Shaping a minibinder against a Lactobacillus delbrueckii methylase

An asparagine sits at the heart of this site on a methylase from Lactobacillus delbrueckii, offering its polar amide from a helix that also carries methionine, leucine and aromatic side chains. A 94-residue minibinder meets it with a cluster of tyrosines and covers the surrounding surface with three helices and an N-terminal loop.

Target sequence: MQVALEGSTSVDNYEDRILLGLSSLYGIELMEDNYRMLRHNLYQTFAVNYLRGLKAKGQPEHGKPKVLKSAKTIIFANMVQGNTLTYKNVHDQPIVFSKWASYKQDGRIWVKRTTQTFESIVEGEQTDNGLVVPEDSQLDLFTDFDPDTHEVKSKDSYLQYKPVQIVDVYKEELVDTNKE

Starting binder sequence: EIEFSYFFIDDDEEYEFYEEVMEEFPEEDRKRYYELMSQIFNLKLEIMELPPDDERVKELKKELKKVLSEFMKLNEKLQKVAKRVERRRRRRSR

In silico complex, binder last:
Amino acid sequence: MQVALEGSTSVDNYEDRILLGLSSLYGIELMEDNYRMLRHNLYQTFAVNYLRGLKAKGQPEHGKPKVLKSAKTIIFANMVQGNTLTYKNVHDQPIVFSKWASYKQDGRIWVKRTTQTFESIVEGEQTDNGLVVPEDSQLDLFTDFDPDTHEVKSKDSYLQYKPVQIVDVYKEELVDTNKE
Amino acid sequence: EIEFSYFFIDDDEEYEFYEEVMEEFPEEDRKRYYELMSQIFNLKLEIMELPPDDERVKELKKELKKVLSEFMKLNEKLQKVAKRVERRRRRRSR
Repeated sequence: MQVALEGSTSVDNYEDRILLGLSSLYGIELMEDNYRMLRHNLYQTFAVNYLRGLKAKGQPEHGKPKVLKSAKTIIFANMVQGNTLTYKNVHDQPIVFSKWASYKQDGRIWVKRTTQTFESIVEGEQTDNGLVVPEDSQLDLFTDFDPDTHEVKSKDSYLQYKPVQIVDVYKEELVDTNKE
Repeated sequence: EIEFSYFFIDDDEEYEFYEEVMEEFPEEDRKRYYELMSQIFNLKLEIMELPPDDERVKELKKELKKVLSEFMKLNEKLQKVAKRVERRRRRRSR
């Protein structure tokens, strides 16, 4: 019954791939109840499929907490309450999505998380392949309501998400790109 | 065993709302809704694992559009059920 130790690389690959698949799903809902329903149903679908896949691999059915926490982070980042006609969220600010640029390193899937406005994606469809979104359209979910990044001049710091293994995105680690 | 602490639903009242909506959503529609959501997930995963210029990518994207269209129609039905349940709960809890 110790297949879990022997298959940890196989399980690691599986967990990385299902989170990567989840990272490609985006949604916008206008009504709060519909937005909450979308998030719950997507998370439920992910969790059921994840646990079934573990069972099929002979693993414990409860899964790893970090995989489920990272799924929640991805869903929060990719499922937004807003208006697709105006490109604005419920706070009358531009709808912002996270972009999950993946790469393989040391046998694992890593991601660099950046942000793009929904409008820039729809209007500038040629900017999705790793190009940096213009600074004036670059918003962050956790700073949407903090004007400090709006001024920029006062401390010369620029926070970006640290590249991490996709299973660790729940940590939402930031680095200051003004320092080398 | 699955730990509910890993779901989005932290609030008992929100959980009851979710359950009421999904129970009132017709069973055939509910089954199809979850099936389509899983198909979307699996199609997206399959596309991401192929080289961008693979001939299968075009066919998979075509299938994904079909599945998304049917999913959006069911999602509209679910939204109507959710509105009905929400209005009923407001009348009870005033």

All structures and binding outcomes here are computational predictions, and none has been measured. Each mutant is built on and compared with the reference, the best design up to that point.

What happens with E49W, in the binder's second helix? Result: predicted affinity decreases sharply. Binder Glu49 lies against target Arg17 and forms a salt bridge with it. Tryptophan removes the complementary charge and adds bulk, either of which could be responsible, but the mutant has no reliable modelled position to inspect.

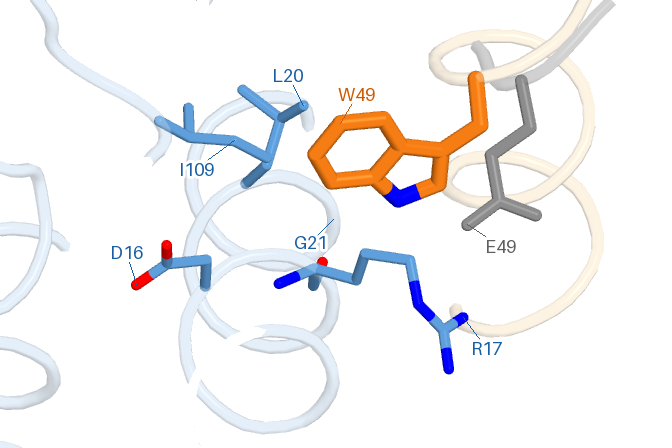
E49W overlaid on the reference pose near target Arg17 and Leu20, with the old side chain gray, the new one orange and target residues blue. Throughout, dashed lines are the polar contacts of just the one model drawn; only those that persist from model to model count as bonds in the text.

How does M37K, in the same helix, fare? Result: it is strongly disfavored by the calculation. Binder Met37 nestles against target Asn41, Leu42 and Thr45, and with lysine there the binder cannot be placed with confidence. Lysine is similarly long and flexible, but probably pays a penalty for burying its charge among neutral residues.

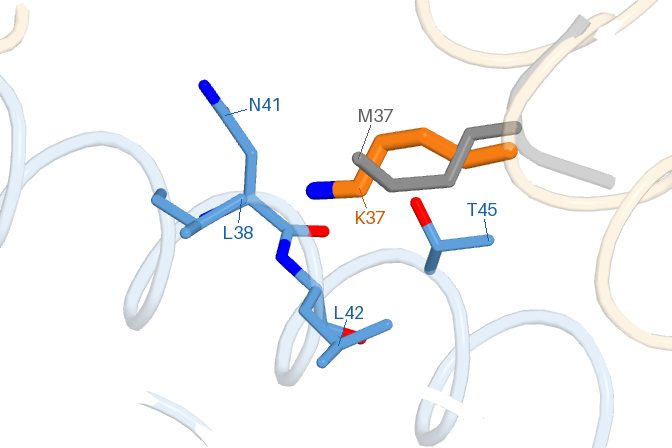
M37K overlaid on the reference pose beside target Asn41, Leu42 and Thr45.

What does F8A do in the binder's N-terminal loop? Result: it is predicted to weaken binding greatly. Binder Phe8 touches target Arg39, His40, Tyr43, Lys72, Ile75 and Phe76. Alanine's methyl group cannot span that surface, and no dependable complex emerges, suggesting that the ring anchors the loop.

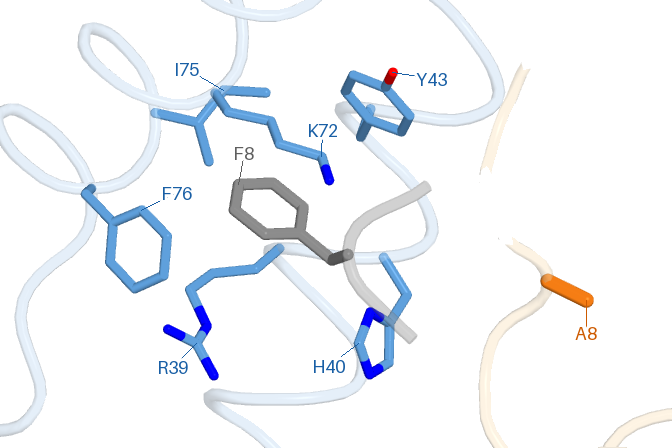
F8A overlaid on the reference pose among target His40, Tyr43, Lys72 and Phe76.

What if Y18N in the first helix accompanies Y33T in the second? Result: the pair is expected to hurt badly. Both binder tyrosines hydrogen-bond to target Asn41, and Tyr18 also rests on target Met37 and His40. The replacements are polar but may be too short to reach. The mutant's placement is uncertain, and neither edit can be blamed alone.

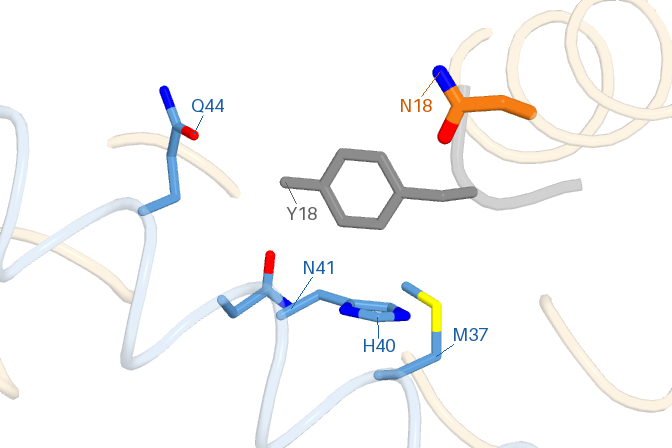
Y18N overlaid on the reference pose near target Met37, His40 and Asn41.

Back in the loop, what is the effect of F7G? Result: predicted affinity increases greatly, and this mutant becomes the reference. Binder Phe7 leans on target Tyr43 and makes a backbone hydrogen bond to target Lys72, whereas glycine only grazes these residues and His40. The contacts do not explain the gain. Perhaps glycine's flexibility lets the loop settle more comfortably.

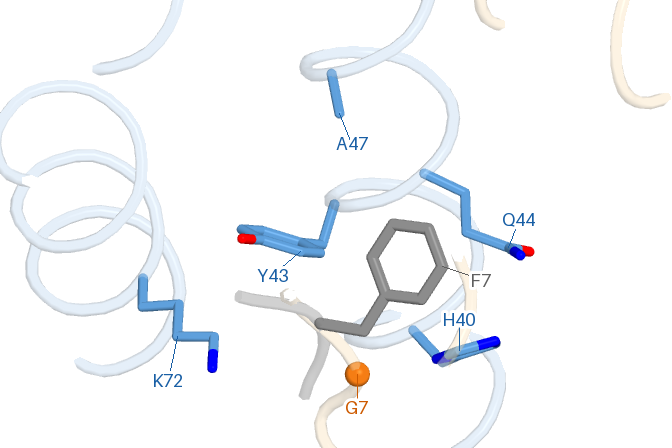
F7G beside target His40, Tyr43 and Lys72.

How does the second helix respond to S38A? Result: the edit is predicted to weaken binding substantially. Binder Ser38 hydrogen-bonds to target Asn49, while alanine makes only glancing contact with target Thr45 and Asn49. Since the edit removes just a hydroxyl, that bond is the likely loss.

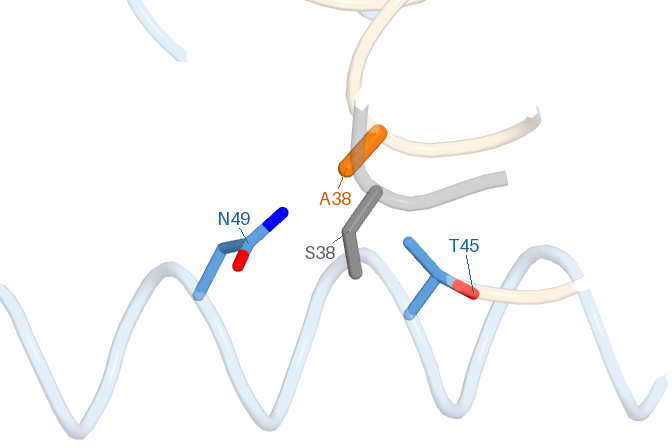
S38A beside target Thr45 and Asn49.

What comes of Y34S in the second helix together with E86R in the third? Result: the calculation strongly disfavors the pair. Binder Tyr34 presses against target Asn41 and hydrogen-bonds to it, while Glu86 only brushes target Asp33. Arginine might suit that aspartate, but serine probably cannot reach the asparagine. No convincing complex is found, and the two effects remain entangled.

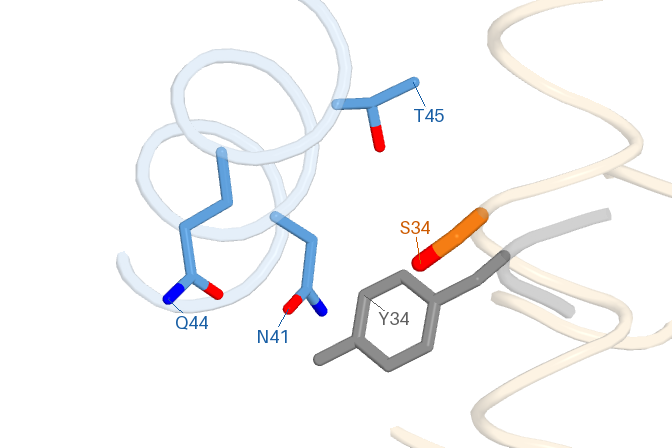
Y34S overlaid on the reference pose near target Asn41, Gln44 and Thr45.

What about Y34F with E49Q, both in the second helix? Result: predicted affinity decreases steeply. Phenylalanine lacks the hydroxyl that binder Tyr34 offers target Asn41, and glutamine lacks the charge that Glu49 offers target Arg17. Shapes are nearly preserved, yet the binder has no trustworthy placement, so at least one of these polar interactions probably matters.

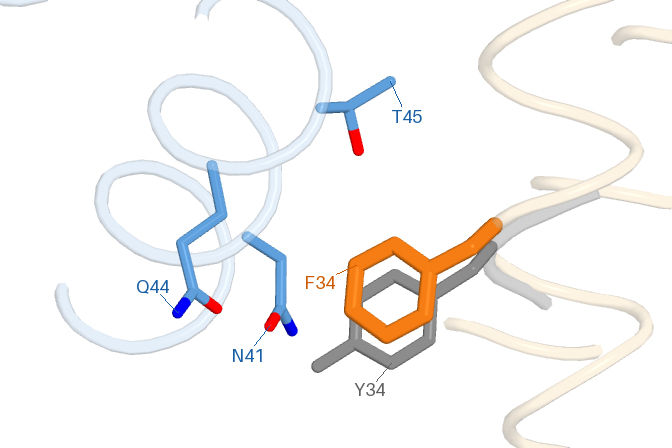
Y34F overlaid on the reference pose near target Asn41, Gln44 and Thr45.

How does V21W play out in the first helix? Result: it is expected to hurt severely. Binder Val21 sits against target Met37. The much larger tryptophan plausibly crowds the helices apart, although the modelled complex is too uncertain to show this.

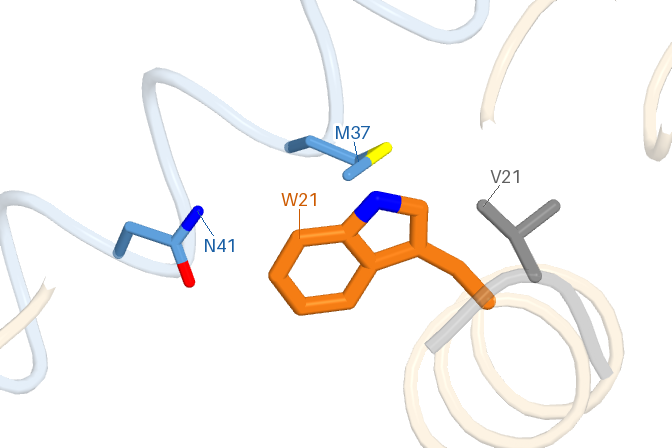
V21W beside target Met37 and Asn41.

What follows from S38R and K44E, both in the second helix? Result: together they are predicted to weaken binding greatly. Binder Ser38 hydrogen-bonds to target Asn49, while Lys44 bonds to the backbone of target Ser24 and lies along Leu25. Arginine may overfill the serine's space, and glutamate cannot donate a hydrogen bond as lysine does. The mutant finds no reliable fit, and either edit could be the cause.

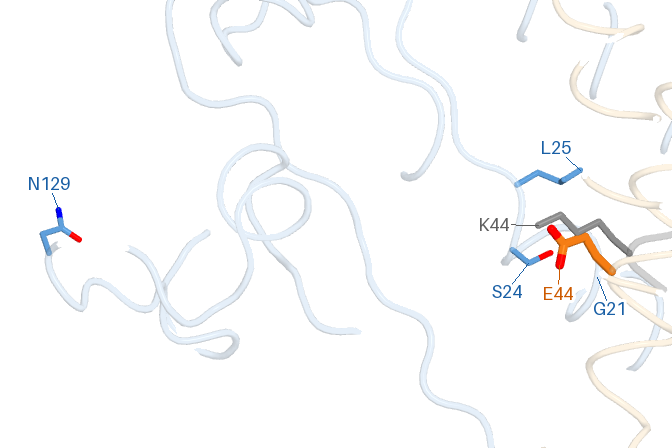
K44E beside target Gly21, Ser24 and Leu25.

What does L45I do in the same helix? Result: it is favored by the calculation and joins F7G in the reference. Binder Leu45 contacts target Arg17, whereas isoleucine meets target Ile18 and Gly21. The two side chains are the same size, but branching nearer the backbone seems to fit this nonpolar patch better.

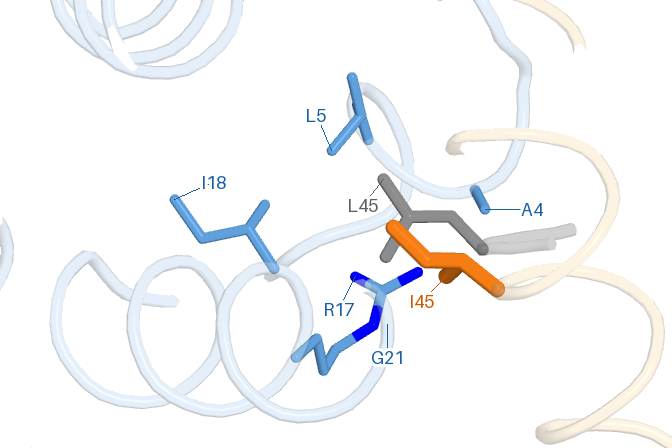
L45I beside target Arg17, Ile18 and Gly21.

How does Y18F fare in the first helix? Result: predicted affinity is essentially unchanged, and the reference keeps Tyr18. Phenylalanine loses the hydrogen bond to target Asn41 but still rests on target His40 and Asn41. At this binder position, the ring appears to matter more than the hydroxyl.

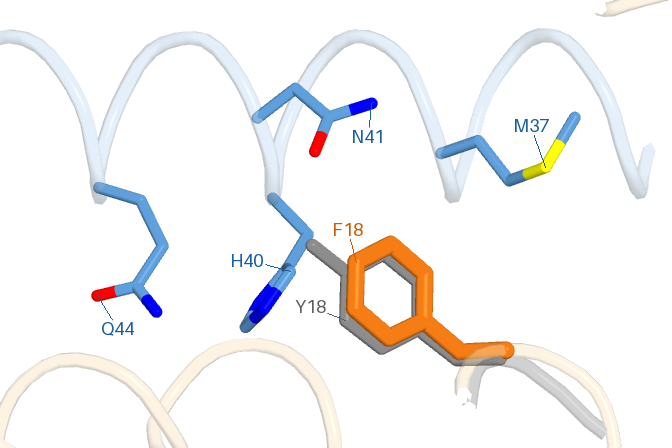
Y18F beside target Met37, His40, Asn41 and Gln44.

What happens when F17R in the first helix comes with F41L in the second? Result: the pair is predicted to strengthen binding, and both edits are carried forward. Binder Phe17 lies against target Asp33, which arginine scarcely reaches, although their charges are complementary. Binder Phe41 contacts target Ile18, Gly21, Leu22 and Phe46, while leucine keeps Phe46 and shifts to Leu42 and Thr45. Elsewhere, binder Tyr18 gains contact with target Met37, and both Tyr18 and Tyr34 gain hydrogen bonds to target Gln44. The binder may be seated better overall, but neither edit can take sole credit.

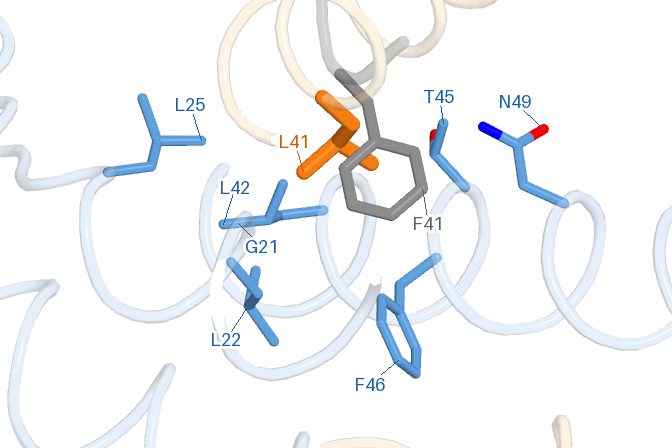
F41L among target Leu22, Leu42, Thr45 and Phe46.

What of R17W in the first helix with A82I in the third? Result: the combination is expected to help, and both edits enter the reference. Where binder Arg17 only skims target Asp33, tryptophan spreads across Asp33, Arg36 and Met37. Binder Ile82 keeps alanine's contact with target Met37 and adds Asp33. Binder Glu14 also gains contact and a hydrogen bond with target His40, while binder Phe8 trades target Arg39, Ile75 and Phe76 for a backbone hydrogen bond to Lys72. Fuller burial of the target methionine is a plausible reason for the gain, though the edits are not separated.

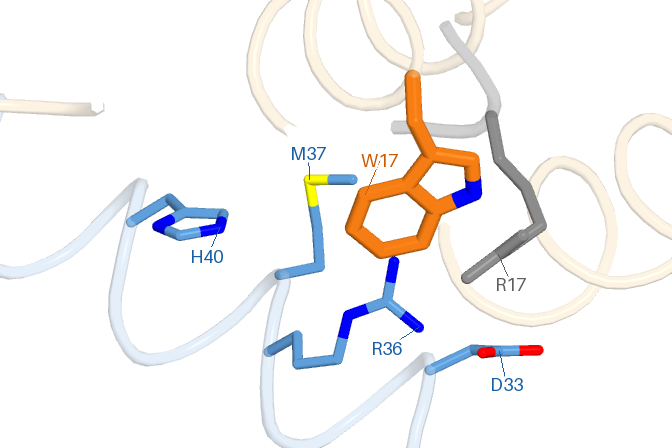
R17W beside target Asp33, Arg36 and Met37.

What is the effect of M48N in the second helix? Result: predicted affinity decreases. Binder Met48 covers target Leu20 and Ser24, whereas asparagine hydrogen-bonds to the backbone of Leu20. Farther away, binder Phe8 reverts to its earlier contacts, and Tyr18 loses its packing against target Asn41. The new hydrogen bond apparently does not repay the lost nonpolar contact.

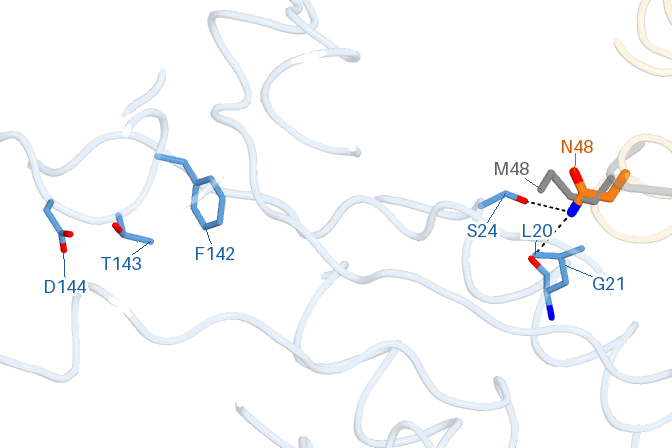
M48N beside target Leu20, Gly21 and Ser24.

And if I9Y in the loop is combined with M48N? Result: this mutant is strongly disfavored by the calculation. In the reference, binder Ile9 touches target His40 and Met48 touches target Leu20 and Ser24, but the mutant's contacts cannot be assigned reliably. The drop exceeds that of M48N alone, suggesting that the bulkier tyrosine adds a cost, at least in this combination.

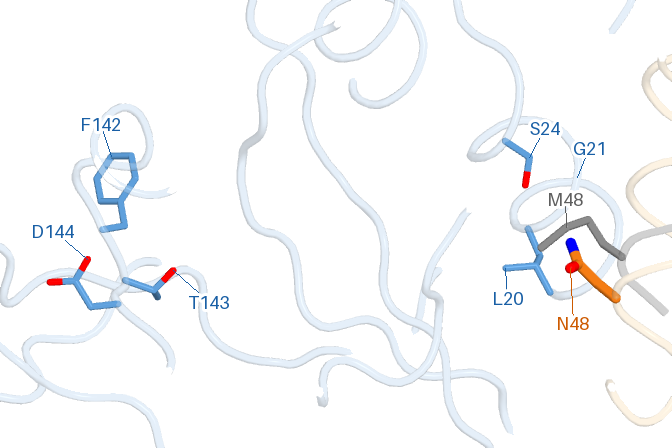
M48N near target Leu20, Ser24, Phe142 and Thr143.

How does the first helix respond to W17E? Result: the edit is predicted to weaken binding greatly. Binder Trp17 covers target Asp33, Arg36 and Met37, and with glutamate no credible complex is obtained. Lost coverage may be only part of the reason, since an earlier reference accommodates arginine here with little contact. Repulsion from target Asp33 probably contributes.

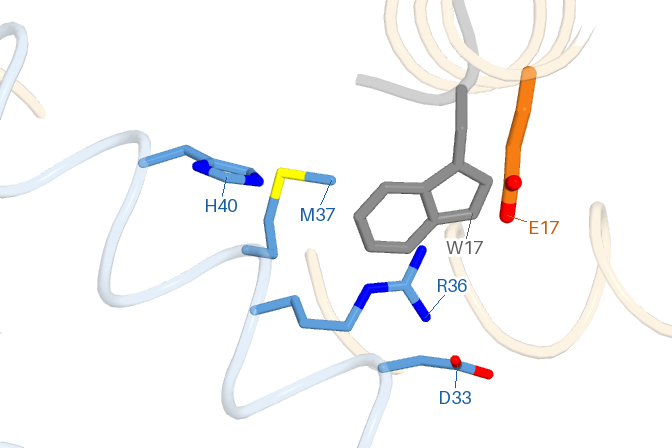
W17E overlaid on the reference pose near target Asp33, Arg36 and Met37.

The best design overall carries F7G, F17W, F41L, L45I and A82I relative to the start. Its predicted affinity is much higher, and its interface is modelled with confidence.

Final binder sequence: EIEFSYGFIDDDEEYEWYEEVMEEFPEEDRKRYYELMSQILNLKIEIMELPPDDERVKELKKELKKVLSEFMKLNEKLQKVIKRVERRRRRRSR

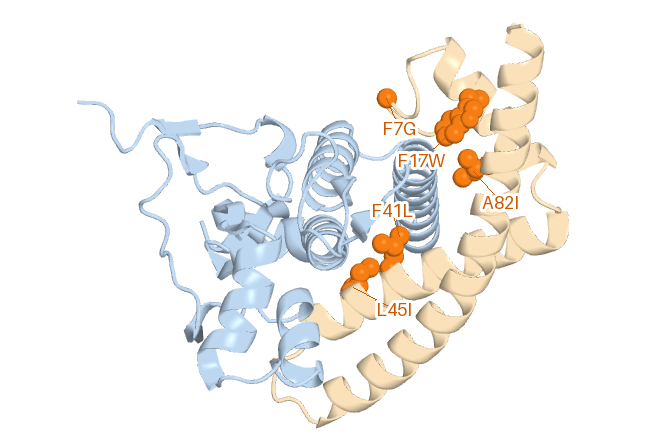
The whole final complex, with the target pale blue, the binder pale orange and the side chains that differ from the start as orange spheres.

What, then, does this target want from a binder? Around target Asn41, the predictions favor an aromatic ring at binder position 18, with or without its hydroxyl, and an uncharged methionine at 37. Binder Tyr33 and Tyr34 complete this cluster, though they are tested only in paired edits. Around target Met37, the favored arrangement is binder Trp17 and Ile82 beside a compact Val21. Along the second helix, it is nonpolar Leu41, Ile45 and Met48, with Ser38 bonding to target Asn49 and with Glu49 paired with target Arg17. Binder Lys44 keeps its bond to the backbone of target Ser24. In the loop, the predictions favor Phe8 and Ile9 next to Gly7, whose backbone hydrogen-bonds to target Lys72 in the final model.

The predictions disfavor stripping the ring from binder position 8 or the hydroxyl from 38, and placing glutamate at 17, lysine at 37, asparagine at 48 or tryptophan at 21 or 49.